Our target is a glutaredoxin-like domain from Pseudomonadota, possibly one domain of a larger protein.

Here is its sequence: MMKVDPAIDLVVYGREACHLCEQMVQALKQHQSRLSFDFQVIDIDTDSQLVSRYNDKVPVLMSLSGQKEICRYYLDTSALDDYLASFR

We start from this antibody Fv: VH: QVQLQESGPGLVKPSETLSLTCTVSGGSISKRKFLWGWIRQPPGKGLEWIGSISYSGSTNYNPSLKSRVTISVDTSKNQFSLKMNSMTAADTAVYYCARFINPDLRVTGSSGQYMVHYWGQGTLVTVSS VL: QSALTQPPSVSGAPGQRVAISCTGSSANIGAGNYVHWYQQLPRTAPKLLIYGNVFRPSGVPDRFSGSQSGTSASLVITGLQPEDEADYFCQSWDSSLSGVVFGTGTKVTVL

Backbone model:
Amino acid sequence: MMKVDPAIDLVVYGREACHLCEQMVQALKQHQSRLSFDFQVIDIDTDSQLVSRYNDKVPVLMSLSGQKEICRYYLDTSALDDYLASFR
Amino acid sequence: QVQLQESGPGLVKPSETLSLTCTVSGGSISKRKFLWGWIRQPPGKGLEWIGSISYSGSTNYNPSLKSRVTISVDTSKNQFSLKMNSMTAADTAVYYCARFINPDLRVTGSSGQYMVHYWGQGTLVTVSS
Amino acid sequence: QSALTQPPSVSGAPGQRVAISCTGSSANIGAGNYVHWYQQLPRTAPKLLIYGNVFRPSGVPDRFSGSQSGTSASLVITGLQPEDEADYFCQSWDSSLSGVVFGTGTKVTVL
């Protein structure tokens, strides 16, 4: 059986009508032109646990497998690159 | 806290039309973010999606049921409804109303990500002469 | 395919690990559509257990986890408890049917 690659586990927690959330997503899309990765963007307003955790502190870029915050508010490309390098 | 409550008859005669209403409390049915729909479960069996409706009245139906199902919304009463024609014994089931929500911000207008966030308590509809 | 395929039943002793598969196709899970999971305790309505392949809503213990790969998904229960005895359903969207599809359901029995 062919071994399946691990899923890319980057997620942005954000909400609708959030300028910083839009900016982080745009910055991530631009960074994808230079490095290969995927990410999800989850609306925290669909999950009361996420609202309790992140409410006024969005966007947050997270690694799900490590349950680790990579950065928040603005994309930290050094932090993201360090995370992506850990898959080498 | 959003709550969903089914109402309607528990007994329907064969060939007649089932009519169920779902009353939404603790939230507005008029939000673009949600879909509203119906799911049924025959006794001892699995779940079957019947269909959904948006706040604007756009519907989507299970193809196997589409010819006899109508879902409608009444925003003034904060309600949505199911009509199912030509009922048979095979339609005996618990009927749930439900609110669907898309948790993914990237997928605007796509129905491919919707989950059932809230379920009604369900109402048993028996089809018997 | 009009439904996602799940094993009819799985069982385990308390404390054991059980896994429930949810097998779809290129028209649903394989199209990149999320898999959601529901727990149905006896004589109750289903309850959202896992959404977006992997996320646990508030109130769901961390012994429940979801994953997705290719055209399939899996729900894993570790540290199985007697209260986990229930029916479990996966759900996705089928692009070819333009509709919501549920899995066939799995009864979990705690021995």

Numbering runs sequentially along each chain. The site centers on the target's strand from Gln40 to Asp43, flanked by loop residues Arg15, Glu16 and Asp47 and by Thr46 in a helix. VH CDR-H3 pairs its backbone with that strand, and VL CDR-L2 lies alongside. Every structure and binding outcome here comes from computation, with no experiment behind it.

Each variant is built on, and compared with, the current lead, initially the starting Fv.

## Variant 1: VL S58T

We begin in CDR-L2 with VL S58T, which is computed to be unfavorable. Ser58 only grazes the target's Asp47, Ser48 and Gln49, and with threonine the model finds no reliable pose. An extra methyl may crowd this spot, though such faint contacts explain little.

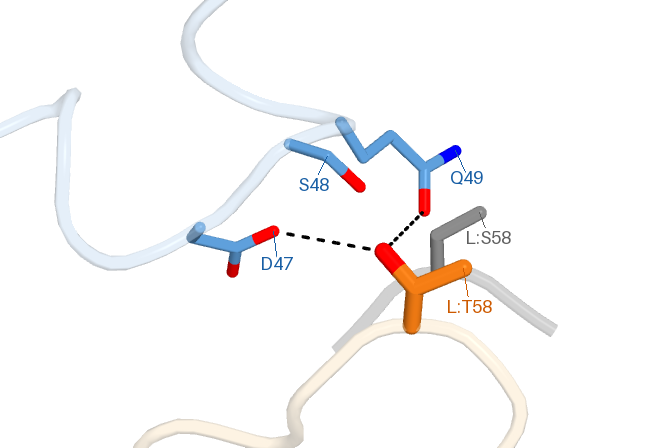
VL S58T near Asp47, Ser48 and Gln49, with the old side chain gray, the new one orange and target residues blue. In every panel, a dashed line is a polar contact in that particular model; the text counts only contacts that most of the models share.

## Variant 2: VH N102E/L105T

By the model, VH N102E/L105T, in CDR-H3, is far less likely to bind. Asn102 merely brushes the target's Thr46, but Leu105 nestles against Gly14 to Glu16 and Val41 to Asp43, hydrogen-bonding backbone to backbone with Val41. The variant has no dependable pose. Threonine may underfill that hollow, or glutamate may be repelled by the acidic surface.

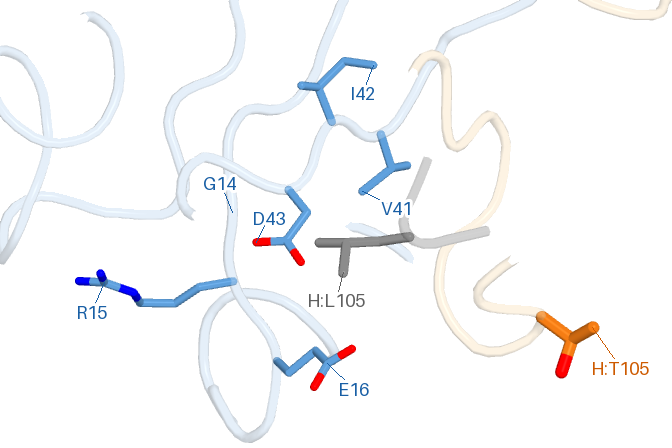
VH L105T overlaid on the earlier pose, with target residues Gly14 to Glu16 and Val41 to Asp43.

## Variant 3: VL Y51K/S58W

Next comes VL Y51K/S58W, predicted to be severely damaging. Tyr51, in the framework, rests against the target's Asp47 and hydrogen-bonds to it. Lysine could in principle pair with that acid, but no credible complex emerges. Losing the ring or forcing tryptophan into serine's place could be responsible.

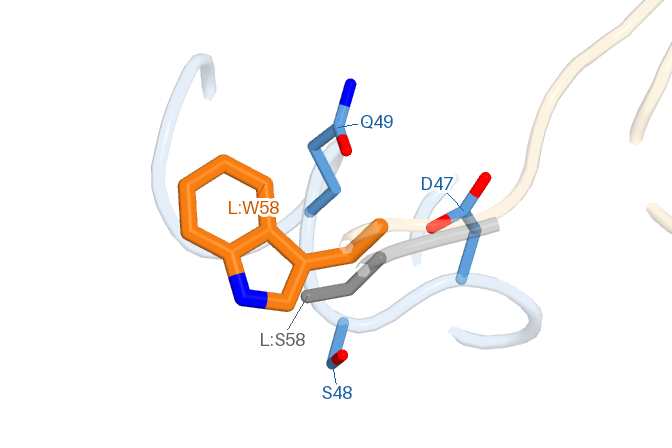
VL S58W overlaid on the earlier pose, beside Asp47, Ser48 and Gln49.

## Variant 4: VH G112H with VL G52S/F55I

Combining VH G112H in CDR-H3 with VL G52S/F55I in CDR-L2 is predicted to be advantageous. Where Gly52 hardly reaches the target's Gln40, serine makes a hydrogen bond. Phe55 spreads over the target's Val11, Tyr13, Gln40, Ile42 and Leu64, whereas isoleucine keeps just Ile42. VH position 112 makes no lasting contact either way.

Elsewhere, VH Asp104 and His117 gain hydrogen bonds to the target's backbone, while VL Tyr51 releases Asp47. The serine's bond may help, but we cannot divide the credit. All three swaps go into the current lead.

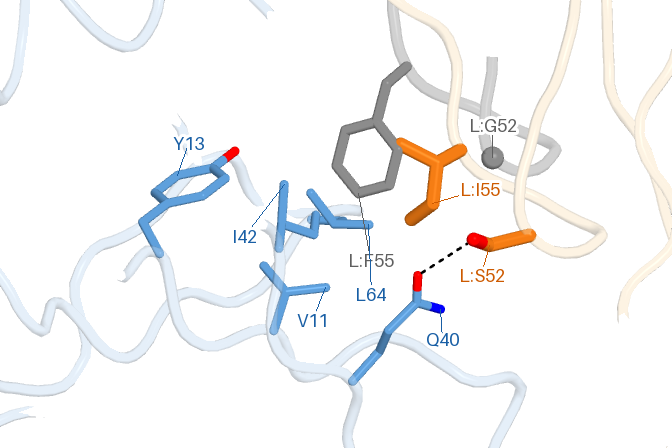
VL G52S/F55I with the target's Val11, Tyr13, Gln40, Ile42 and Leu64.

## Variant 5: VH D104T with VL Y51I/P57S

VH D104T with VL Y51I/P57S is predicted to destabilize the complex. Asp104, in CDR-H3, leans on the target's Gln40 and bonds to Val41's backbone; threonine only skims the strand. The VL positions make faint contact before and after. The pose shifts, and VH Arg106 loses its salt bridge to the target's Asp38, so the cost may lie in a looser CDR-H3.

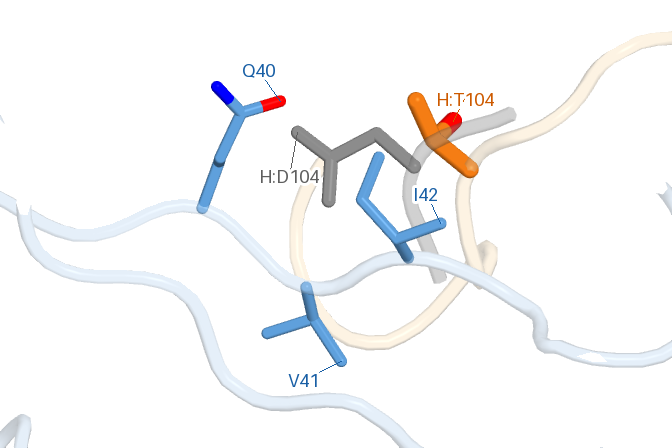
VH D104T beside the target's Gln40, Val41 and Ile42.

## Variant 6: VH P103G/D104F/R106G

Now take VH P103G/D104F/R106G, all in CDR-H3, which is computed to be highly unfavorable. In the current lead, Pro103 pairs its backbone with the target's Asp43, Asp104 bonds to Val41, and Arg106 holds Asp38 and Phe39. The variant cannot be placed reliably. Glycines may leave the loop too flexible, and phenylalanine cannot replace aspartate's polar chemistry.

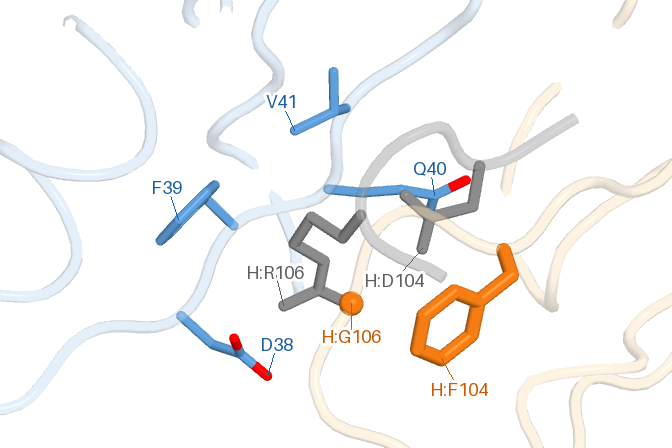
VH D104F/R106G overlaid on the earlier pose, along Asp38, Phe39, Gln40 and Val41.

## Variant 7: VH L105Y/R106L with VL S58N

The model rates VH L105Y/R106L with VL S58N much less likely to bind, and offers no trustworthy pose. Tyrosine may be too large for Leu105's hollow, and leucine cannot make Arg106's salt bridge. VL Ser58 by now hydrogen-bonds to the target's Asp47, which asparagine could disturb. Any of these might account for the drop.

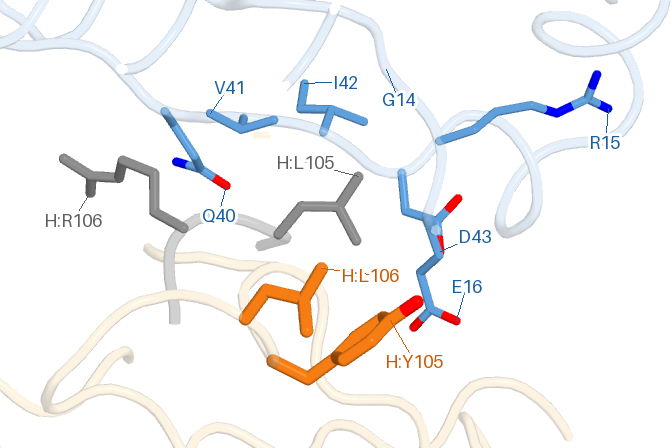
VH L105Y/R106L overlaid on the earlier pose, with Gly14 to Glu16 and Gln40 to Asp43.

## Variant 8: VH D104Q/H117A

The CDR-H3 pair VH D104Q/H117A is predicted to stabilize the complex. Gln104 trades aspartate's bond to the target's Val41 for a hydrogen bond to Gln40, and Ala117 gives up histidine's hold on Thr46. The pose shifts: VH Pro103 settles against Thr46, and Arg106 leaves Asp38 and Phe39 for Glu16.

A neutral amide plausibly suits this acidic neighborhood, though the alanine may matter too. Both swaps join the current lead.

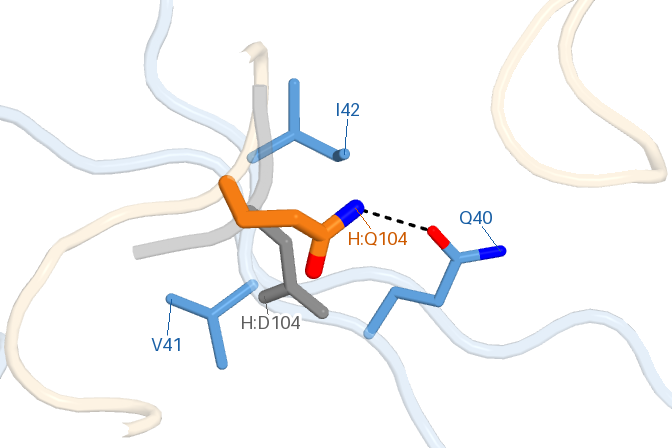
VH D104Q beside the target's Gln40, Val41 and Ile42.

## Variant 9: VH Q104A/L105I

For VH Q104A/L105I, the computed effect is strongly unfavorable. Alanine cannot hydrogen-bond to the target's Gln40. Isoleucine keeps the backbone bond to Val41 and most of leucine's neighbors, but exchanges Glu16 for Ile42. VH Lys33 also loses its salt bridge to Asp43. Even a leucine isomer may fit differently, although the missing amide could equally be the cause.

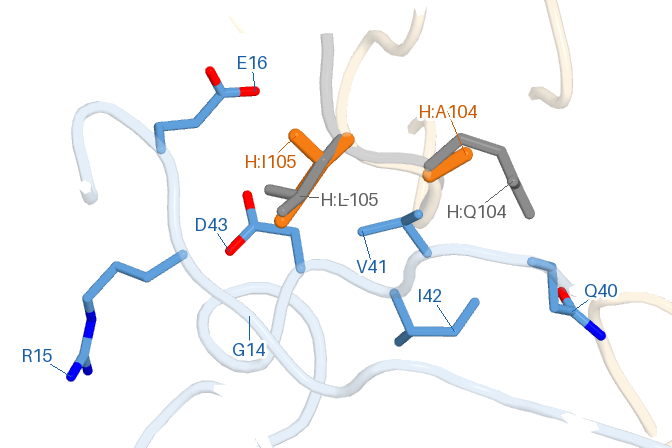
VH Q104A/L105I with the target's Gly14 to Glu16 and Gln40 to Asp43.

## Variant 10: VH P103T/L105R

VH P103T/L105R is predicted to be very damaging. Pro103 and Leu105 supply the backbone bonds to the target's Asp43 and Val41, and after the swaps no convincing pose remains. Threonine lacks proline's rigidity, and arginine puts a long, charged chain where a compact hydrophobe sits. Either could upset the pairing.

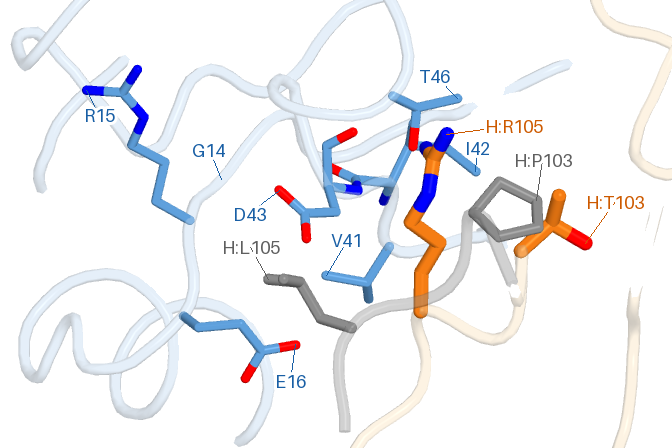
VH P103T/L105R overlaid on the earlier pose, with Gly14 to Glu16, Val41 to Asp43 and Thr46.

## Variant 11: VH K33H

Moving to CDR-H1, VH K33H makes the Fv far less likely to bind, by the model. Lys33 forms a salt bridge with the target's Asp43; with histidine, the placement becomes uncertain. Histidine is shorter and mostly uncharged, so this lone swap suggests that lysine's reach and charge matter.

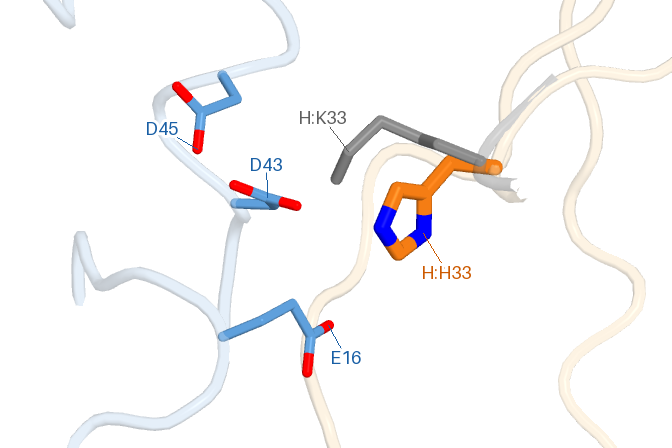
VH K33H overlaid on the earlier pose, near Glu16, Asp43 and Asp45.

## Variant 12: VH Q104Y with VL S58H

Pairing VH Q104Y with VL S58H is predicted to destabilize the complex greatly. Tyrosine preserves the hydrogen bond to the target's Gln40 and adds contact with Ile42. Histidine stays against Gln49 but loses serine's hydrogen bonding to Asp47, and VH Pro103 leaves Thr46. The Asp47 loss would fit the earlier trouble at VL position 58, but the tyrosine's bulk may contribute.

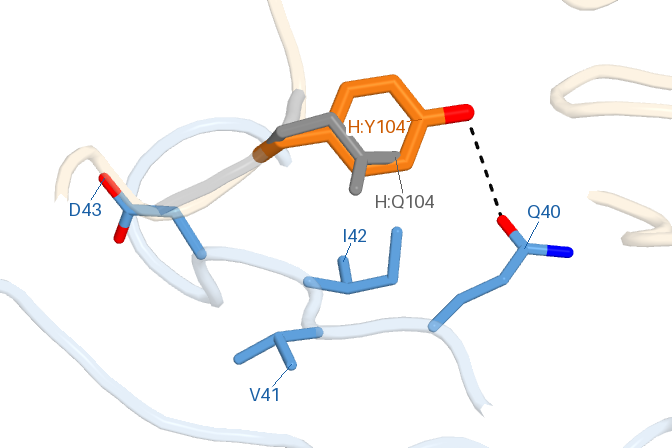
VH Q104Y along the target's strand from Gln40 to Asp43.

## Variant 13: VH R106Q with VL P57R

VH R106Q with VL P57R is predicted to be tolerated, leaving things about level. Glutamine keeps arginine's contact and backbone hydrogen bond with the target's Glu16, suggesting that the charge is dispensable in this pose. VL position 57 stays at the fringe, brushing Gln49 instead of Asp47. Neither swap is carried forward.

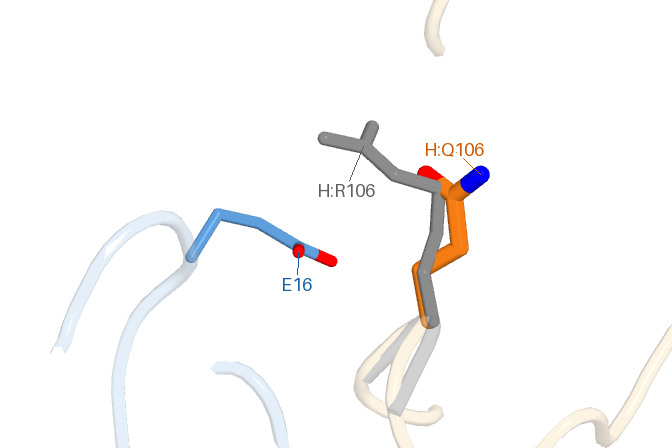
VH R106Q next to the target's Glu16.

## Variant 14: VL R56Y

In CDR-L2, VL R56Y is computed to be sharply unfavorable. Arg56 only glances off the target's Gln67, and tyrosine makes no stable contact, so direct interactions do not explain the size of the drop. The effect may be indirect: the pose moves, VL Ile55 leaves Leu64, and VL Ser58 loses a hydrogen bond to Asp47.

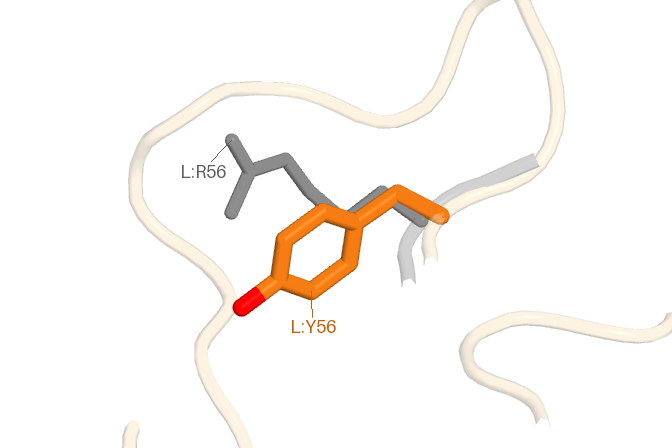
VL R56Y with the old binder overlaid on the new pose, and no target residue near enough to draw.

## Variant 15: VH L105S with VL I55E

With VH L105S and VL I55E, the model finds binding much less likely and settles on no firm pose. Serine would leave Leu105's hollow largely empty. Glutamate would press a charge against the target's Ile42 and Leu64, where Ile55 sits. Both swaps remove hydrophobic contact, a likely reason for the result.

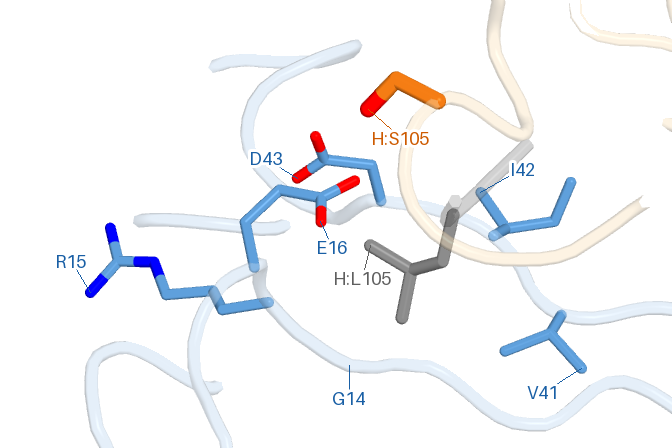
VH L105S overlaid on the earlier pose, with Gly14 to Glu16 and Val41 to Asp43.

## Variant 16: VH V107T

VH V107T, in CDR-H3, is computed to be favorable. Valine lies against the target's Glu22, while threonine leaves it and lightly touches Glu16. VH Thr108 gains contact with Val25 and VL Tyr51 regains its bond to Asp47, though VH Pro103, Leu105 and Arg106 each shed some packing. A hydroxyl may suit these polar surroundings better than a methyl. This variant becomes the current lead.

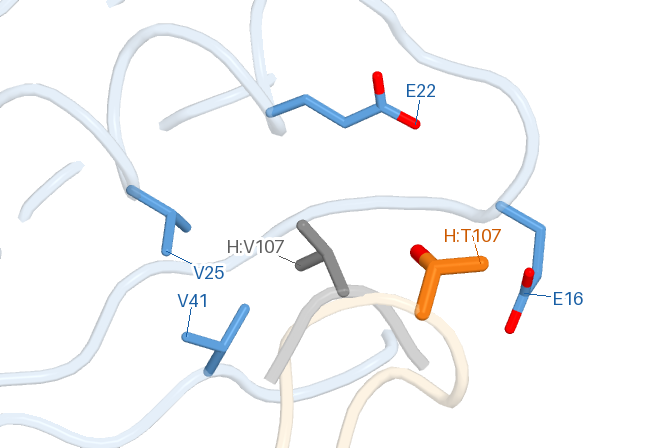
VH V107T with the target's Glu16, Glu22, Val25 and Val41.

## The resulting design

The best design overall carries VH D104Q/V107T/G112H/H117A and VL G52S/F55I. By the model, it is far more likely to bind than the starting Fv, and its interface is predicted with confidence.

Here is its sequence: VH: QVQLQESGPGLVKPSETLSLTCTVSGGSISKRKFLWGWIRQPPGKGLEWIGSISYSGSTNYNPSLKSRVTISVDTSKNQFSLKMNSMTAADTAVYYCARFINPQLRTTGSSHQYMVAYWGQGTLVTVSS VL: QSALTQPPSVSGAPGQRVAISCTGSSANIGAGNYVHWYQQLPRTAPKLLIYSNVIRPSGVPDRFSGSQSGTSASLVITGLQPEDEADYFCQSWDSSLSGVVFGTGTKVTVL

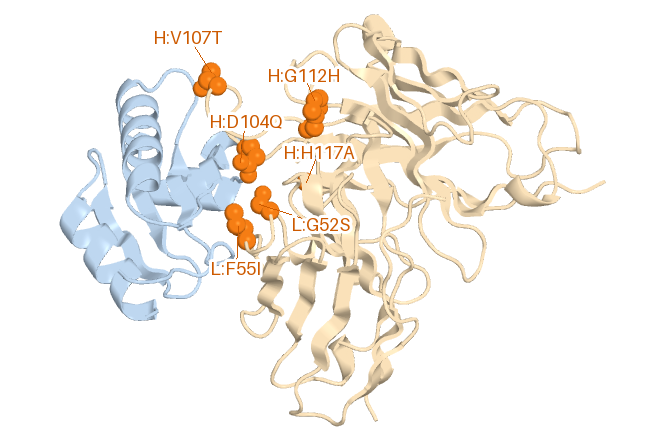
The whole final complex, with the target pale blue, the binder pale orange and side chains that differ from the start as orange spheres.

## What this target wants

The predictions favor a CDR-H3 that pairs its backbone with the target's strand, through VH Pro103 at Asp43 and VH Leu105 at Val41. Every variant replacing either fares far worse, although always with other swaps present. Around that core, they favor neutral polar groups: VH Gln104 and VL Ser52 for the target's Gln40, and threonine at VH position 107. VH position 106 appears to accept arginine or glutamine beside Glu16.

On the VL side, the modelled preferences are hydrophobic Ile55 against Ile42 and Leu64, Tyr51 at Asp47, and a small serine at position 58 near Gln49.

The predictions argue against enlarging VL Ser58, putting glycines into the strand-pairing stretch, or making the hydrophobic anchors polar. They also favor keeping VH Lys33 and VL Arg56: neither is among the final design's main contacts, yet replacing each alone, with histidine and tyrosine respectively, carries a large computed cost.